Designing an antibody against a P2X purinoceptor 7-like protein

The target is a P2X purinoceptor 7-like protein from Aplocheiloidei fish, possibly a single domain of it. The binder is an antibody Fv, numbered sequentially along each chain.

Target sequence: MPEAAAAETMEDRMAPVSEWCTCGHCSSLSPVENVCCRETPKVMNRCEQVGVYTCITDHPGFQLVALNPYVLQAVYGTYVQLFGEMPETMLNSRYRHLAYRNVVRWCWGYLGQHIRVVIPSCIVTRIRQEFPEDGLYRGFLPPLHF

Starting design: VH: QVQLQESGPGLVAPSQSLSITCTVSGFSLRSYIMNWVRQPPGKGLEWLGMINRFDLKSYNSALKSRLSISKDNSKSQVFLKMNSLHTDDTARYYCARNRGTSLLYWGQGTTLTVSS VL: DIVLTQSPASLSASVGETVTITCRASGNIGNDLAWYQQKQGKSPQLLVYSASNLADGVPSRFSGSGSGTQYSLKINSLQPEDFGSYYCQHLRYNLATFGGGTKLEIK

A model of the two together, with the target as the first chain:
Amino acid sequence: MPEAAAAETMEDRMAPVSEWCTCGHCSSLSPVENVCCRETPKVMNRCEQVGVYTCITDHPGFQLVALNPYVLQAVYGTYVQLFGEMPETMLNSRYRHLAYRNVVRWCWGYLGQHIRVVIPSCIVTRIRQEFPEDGLYRGFLPPLHF
Amino acid sequence: QVQLQESGPGLVAPSQSLSITCTVSGFSLRSYIMNWVRQPPGKGLEWLGMINRFDLKSYNSALKSRLSISKDNSKSQVFLKMNSLHTDDTARYYCARNRGTSLLYWGQGTTLTVSS
Amino acid sequence: DIVLTQSPASLSASVGETVTITCRASGNIGNDLAWYQQKQGKSPQLLVYSASNLADGVPSRFSGSGSGTQYSLKINSLQPEDFGSYYCQHLRYNLATFGGGTKLEIK
Repeated sequence: MPEAAAAETMEDRMAPVSEWCTCGHCSSLSPVENVCCRETPKVMNRCEQVGVYTCITDHPGFQLVALNPYVLQAVYGTYVQLFGEMPETMLNSRYRHLAYRNVVRWCWGYLGQHIRVVIPSCIVTRIRQEFPEDGLYRGFLPPLHF
Repeated sequence: QVQLQESGPGLVAPSQSLSITCTVSGFSLRSYIMNWVRQPPGKGLEWLGMINRFDLKSYNSALKSRLSISKDNSKSQVFLKMNSLHTDDTARYYCARNRGTSLLYWGQGTTLTVSS
Repeated sequence: DIVLTQSPASLSASVGETVTITCRASGNIGNDLAWYQQKQGKSPQLLVYSASNLADGVPSRFSGSGSGTQYSLKINSLQPEDFGSYYCQHLRYNLATFGGGTKLEIK
């Protein structure tokens, strides 16, 4: 996205979740991440293929692609072949990183280094619920890399 | 105070094009989904289309070939264009703003008559 | 596309009666259904969203219910100001649709 469009998106996305969410599963995260799966054509296309008309997190494939730790372990092997091992990180941080990568690959395919996509907040929220950050709800921890 | 106001030509001949403007105030158009709905005299509501926060557009499938929705965020205006008008397009035209999947705020509507 | 079928198309009832209007969807809509009231010569007003939640300022004599493909709007203790038309509405894949409407005439 152009730099000017990104700035407008940040300001425009400060409205309450109930105003812009049409899938029922979004949370307010940050202006850049306050996006619904129903506003994202690539994600909607996955829902339409199987007749899921509400949220991508209700898609049966989402459970496998994003939330299955055995799938994520297998994907980690491929990740290591391409990028080397991740630095020492907590297991849930690794799983979240891999889940985000899997969802992007699943919905957008190969994106090269110069293309970034905004992962809808409903997706991010559901992945965080499955693989929570240790200590996050008890206070502030330094961000983990990856 | 949220307000929506439609304005249009009132009377148009068949085969010509319609252009209706919805001017909004009390909210940033960039943050909300906007819809067009029409109601022929004595009949029910018919959804025409929407434009979301990122300019993604969706249209009533029966009318899609004749409809175009656009907006100008800086002017707080949403536009409906409909081509190849028929007398059956005579209706009151509303703009409406979503709240989630519902249409919470509606304009007063503007009447279009298509007549030779 | 989802088709919404409302019944009855018109209805007459007396003040104080309870009426029920139904909306049947051609497929499961997951409680993503809204109800609107439209008084003669005025714009529609949201009554119910998400099948059963009352919009702000709507009297508690209105209630929505249903699941799957069958939904209802109930008006208890009908008042003279409840005269008008009622519409159900659903949004699927960013495509909205309205039911055919129910005209409520109060005797």

The site has an acidic side, where target D12, E19 and E39 meet the heavy chain, and a stretch from target M44 to Y53 that meets the light chain. All structures and binding effects here are computed, and none is measured. Each round changes the template, meaning the best design so far, and is judged against it.

Round 1, heavy-chain S31→V + light-chain R92→P, is predicted to bind worse. In the template, S31 hydrogen-bonds to the backbone of target D12, and R92 lies against target Y53. Valine lacks a hydroxyl and proline constrains the loop, but the variant cannot be placed reliably, so the cause stays open.

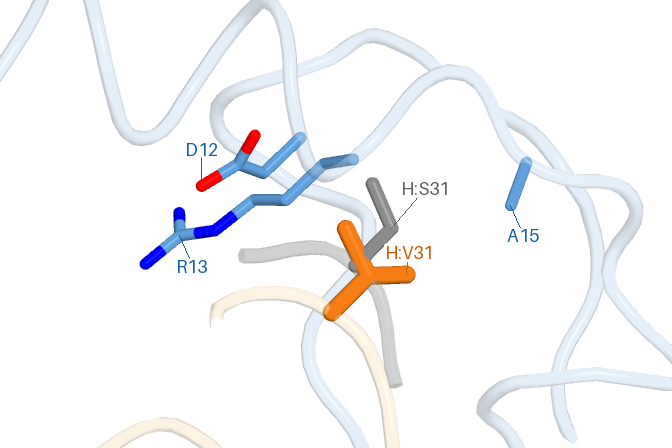
Heavy-chain S31→V near target D12, R13 and A15, with the old side chain gray, the new one orange and target residues blue. The close-ups each come from a single predicted structure, whose polar contacts are dashed; the text goes by what most predictions agree on, which may be fewer bonds.

Round 2, heavy-chain Y32→V + light-chain A96→W, strongly outperforms the template in silico and replaces it. Valine rests against target E19 as tyrosine did, and neither residue at light-chain 96 makes a lasting target contact. Heavy-chain S31 switches its hydrogen bond from target D12 to E19, and light-chain Y93 gains one to the backbone of target V52. The loops may settle better, though neither change can be credited alone.

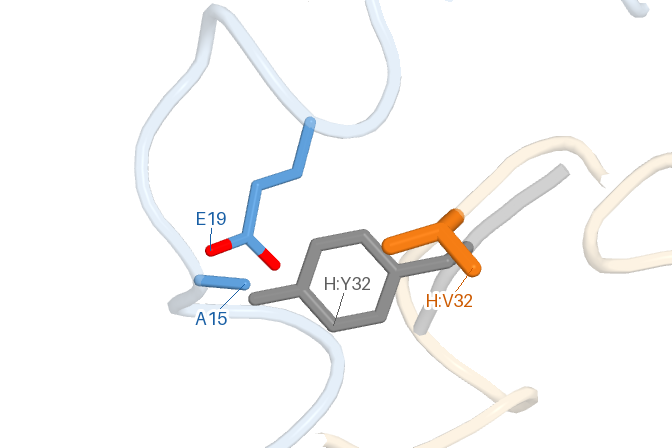
Heavy-chain Y32→V beside target A15 and E19.

Round 3, heavy-chain S31→T, is predicted to be beneficial and is carried forward. Threonine keeps the hydrogen bond to target E19 and adds packing against target D12 and A15. Its extra methyl group probably fills space that serine leaves empty.

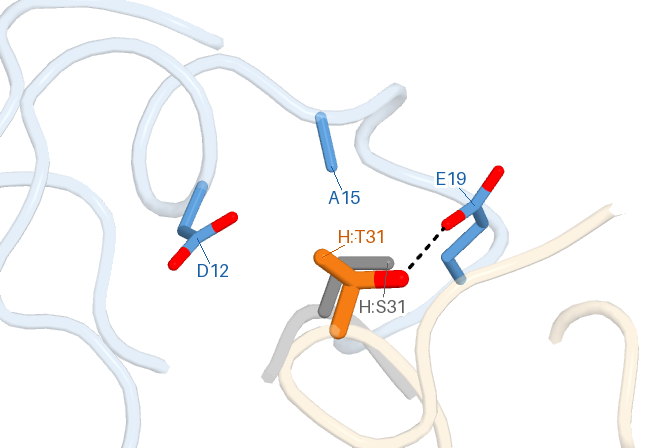
Heavy-chain S31→T among target D12, A15 and E19.

Round 4, heavy-chain R53→I + F54→I, is predicted to be severely deleterious. In the template, R53 forms a salt bridge with target E39, hydrogen-bonds to the backbone of target N34 and lies on target W20. F54 nestles against target M1, R13, V35 and E39. The variant has no dependable binding geometry, plausibly because isoleucine supplies neither the charge nor the broad ring.

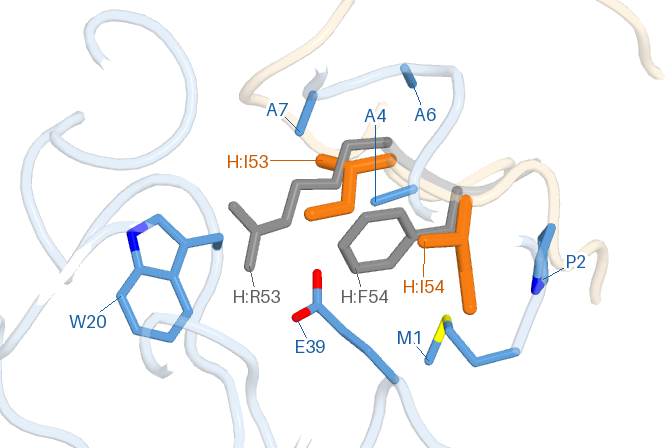
Heavy-chain R53→I + F54→I, overlaid on the template's pose, with target residues including M1, W20 and E39.

With light-chain N94→R, round 5 is predicted to bind much worse. Asparagine hydrogen-bonds to the backbone of target R38, whereas arginine only grazes target R38, M44 and E48. A short amide seems to fit where a long cation, next to another arginine, does not.

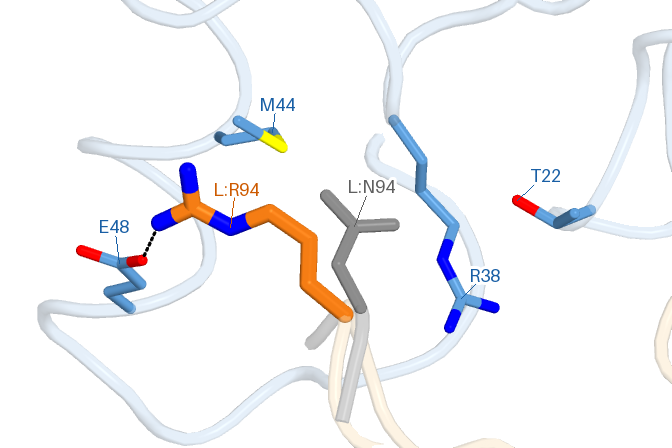
Light-chain N94→R near target T22, R38, M44 and E48.

Round 6, light-chain Y93→V, underperforms in silico. Tyrosine spreads over target E48, V52 and Y53 and hydrogen-bonds to the backbone of target G51 and V52. Valine makes only glancing contacts, apparently lacking the reach and hydroxyl this surface needs.

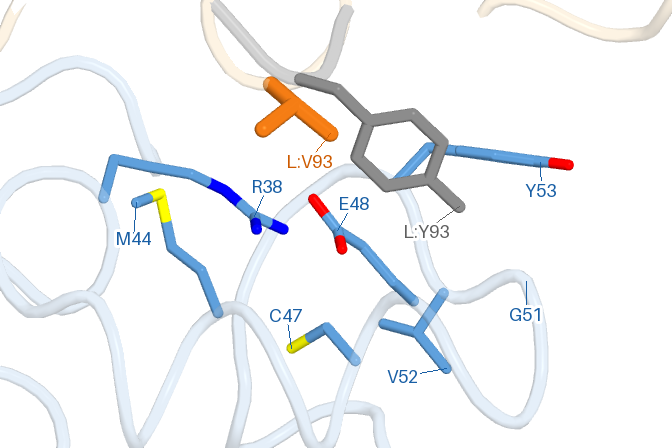
Light-chain Y93→V facing target R38, M44, E48, V52 and Y53.

Round 7, light-chain D32→T + R92→G, is predicted to bind better and becomes the template. T32 packs against target Y53, where aspartate had no stable contact, while G92 largely gives up the arginine's contact with that ring. Light-chain I2 now reaches target Y53, and light-chain Y93 gains target M44 and a hydrogen bond to the backbone of target C47. This repacking appears to outweigh the lost backbone hydrogen bonds from light-chain I29 and G30.

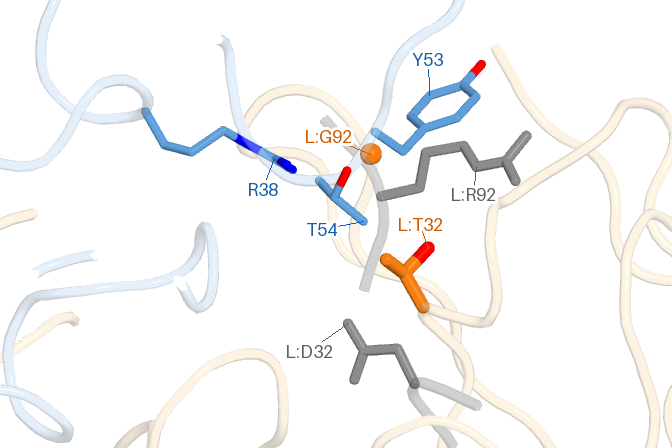
Light-chain D32→T + R92→G around target R38, Y53 and T54.

Round 8, heavy-chain T31→S + V32→Y, underperforms by a wide margin in silico. These reversions cost position 31 its hydrogen bond to target E19 and its contact with target A15, and heavy-chain N98 loses a hydrogen bond to the E19 backbone. Heavy-chain R97 and R99 regain salt bridges to target E19, but these evidently do not compensate. Since light-chain W96 is still present, the T31 and V32 pair matters in its own right.

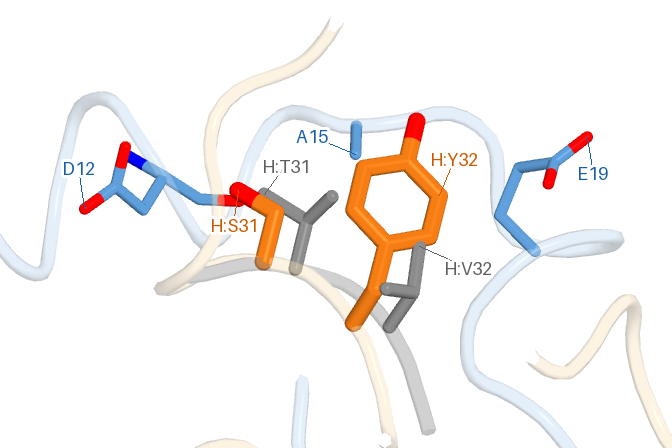
Heavy-chain T31→S + V32→Y beside target D12, A15 and E19.

Round 9, heavy-chain L56→Q, is predicted to be deleterious. It trades leucine's packing on target P41 for a hydrogen bond to the backbone of target E39. Farther away, light-chain H90 loses target Y53 and light-chain N94 loses target M44, so the cost may lie in how the whole antibody sits.

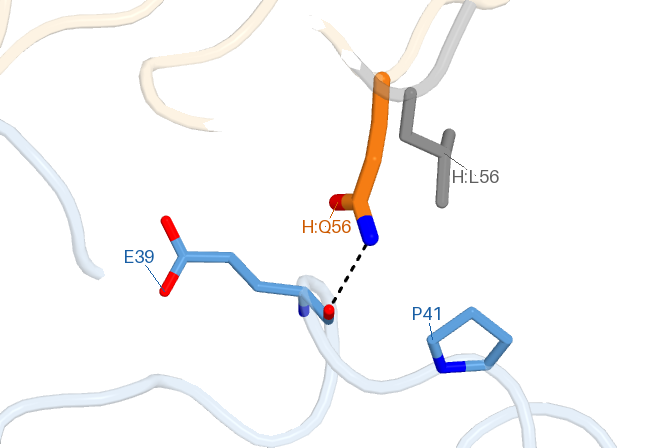
Heavy-chain L56→Q next to target E39 and P41.

Round 10, heavy-chain R30→Q + light-chain G30→Q, is predicted to be neutral, and the template stands. Heavy-chain Q30 still touches target D12 but loses the arginine's salt bridges to target E8 and D12. Light-chain Q30 adds packing on target Y53 and hydrogen bonds to the backbone of target G51 and Y53. Gains and losses may cancel, or both may be small.

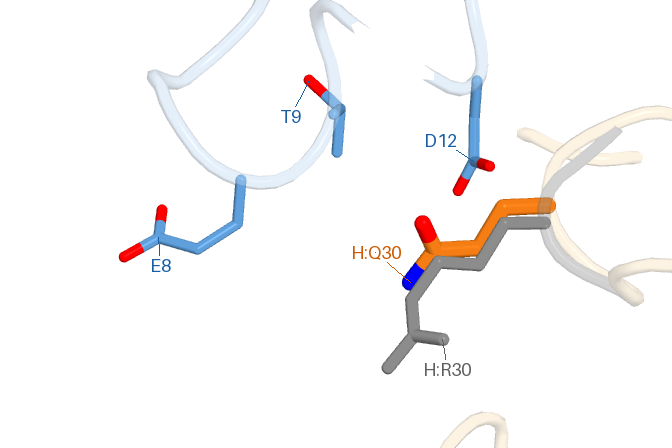
Heavy-chain R30→Q near target E8, T9 and D12.

Round 11, heavy-chain S28→G + light-chain G30→P, is predicted to bind far worse. Heavy-chain S28 had only brushed target D12, and glycine makes no lasting contact. Proline packs against target T54, which glycine scarcely reached, but light-chain I2 and H90 come off target Y53. Altered loop flexibility could be responsible, though the contacts do not explain so large a drop.

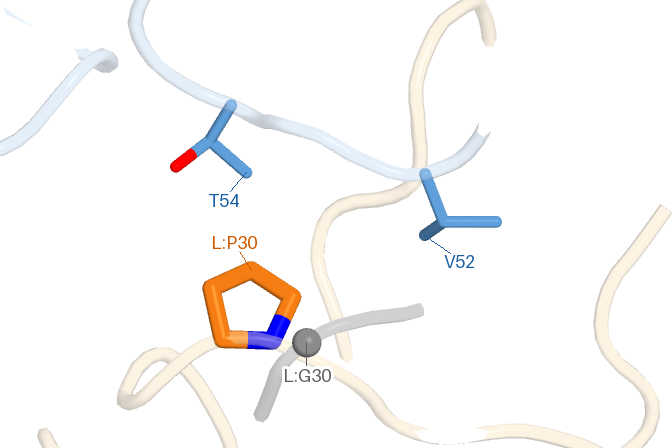
Light-chain G30→P beside target V52 and T54.

In round 12, heavy-chain N52→A + R53→K is predicted to be highly deleterious. N52 had only fleeting contact with target E39, while R53 engaged target W20, N34 and E39. The variant's position on the target is uncertain. Lysine keeps the charge but lacks arginine's flat, hydrogen-bonding guanidinium group, a plausible cause, although N52 may also support the loop.

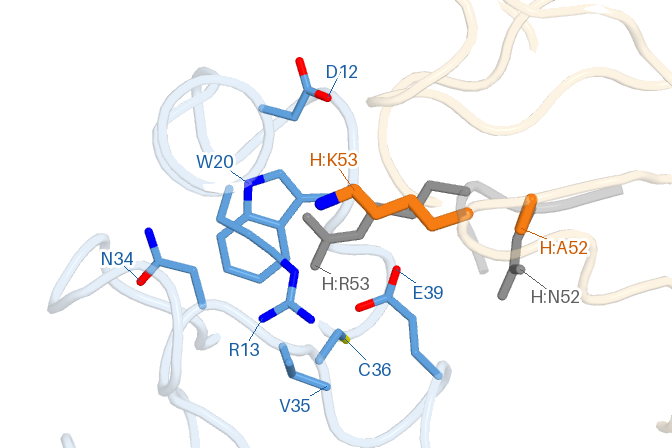
Heavy-chain N52→A + R53→K, overlaid on the template's pose, with target residues including R13, W20, N34 and E39.

Round 13, light-chain G92→L, is predicted to bind worse. Leucine packs against target Y53, which glycine hardly meets, but light-chain I2 and H90 lose that ring and light-chain Y93 loses target M44. As with the earlier arginine, a bulky side chain here seems to keep its neighbors from the target.

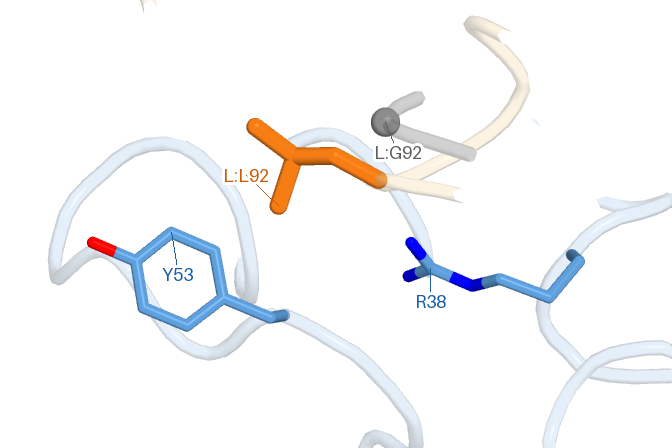
Light-chain G92→L near target R38 and Y53.

Round 14, heavy-chain L56→Q + T101→S, outperforms the template in silico and is kept. Glutamine again leaves target P41 and hydrogen-bonds to the backbone of target E39, now packing against that residue too. Serine only skims target C21 and T22, whereas threonine rested on T22. Since L56→Q alone was predicted to be deleterious, T101→S makes the difference in this pairing, perhaps by letting the antibody settle differently. Serine was not tried by itself.

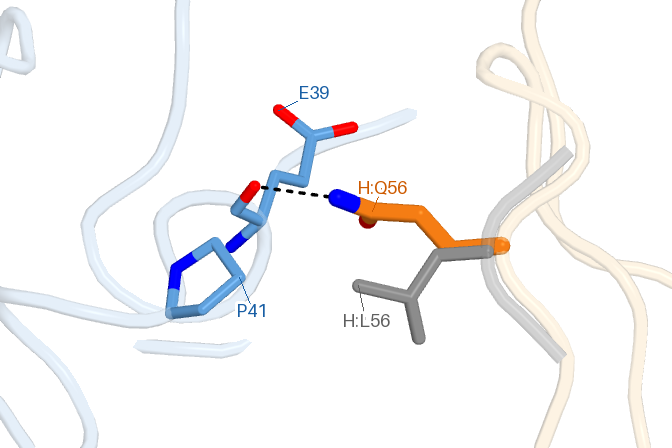
Heavy-chain L56→Q alongside target E39 and P41.

The round 14 design is the best overall and is predicted to bind far better than the start. It carries heavy-chain S31→T + Y32→V + L56→Q + T101→S and light-chain D32→T + R92→G + A96→W.

Final design: VH: QVQLQESGPGLVAPSQSLSITCTVSGFSLRTVIMNWVRQPPGKGLEWLGMINRFDQKSYNSALKSRLSISKDNSKSQVFLKMNSLHTDDTARYYCARNRGSSLLYWGQGTTLTVSS VL: DIVLTQSPASLSASVGETVTITCRASGNIGNTLAWYQQKQGKSPQLLVYSASNLADGVPSRFSGSGSGTQYSLKINSLQPEDFGSYYCQHLGYNLWTFGGGTKLEIK

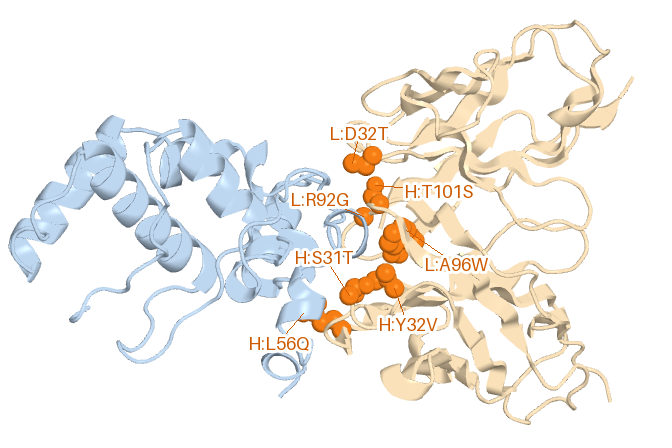
The final complex, with the target pale blue, the binder pale orange and side chains that differ from the start as orange spheres.

On the target's acidic side, the predictions favor a small hydroxyl-bearing threonine at heavy-chain 31, paired with a compact valine at 32, against target D12, A15 and E19. They favor keeping heavy-chain R53 against target W20, N34 and E39, with aromatic F54 beside it, although neither was changed alone. Heavy-chain Q56 is favored only in company with S101.

On the other side, the predictions favor light-chain Y93 for its ring and hydroxyl, the short amide of light-chain N94 at the backbone of target R38, and light-chain T32 with G92, which lets neighboring residues gather around target Y53. They disfavor bulk at light-chain 92, a small aliphatic residue at 93 and arginine at 94. The light-chain prolines tried at 30 and 92 also warrant caution, though each came with another change. An added salt bridge or hydrogen bond is no guarantee of better predicted binding if the surrounding fit suffers.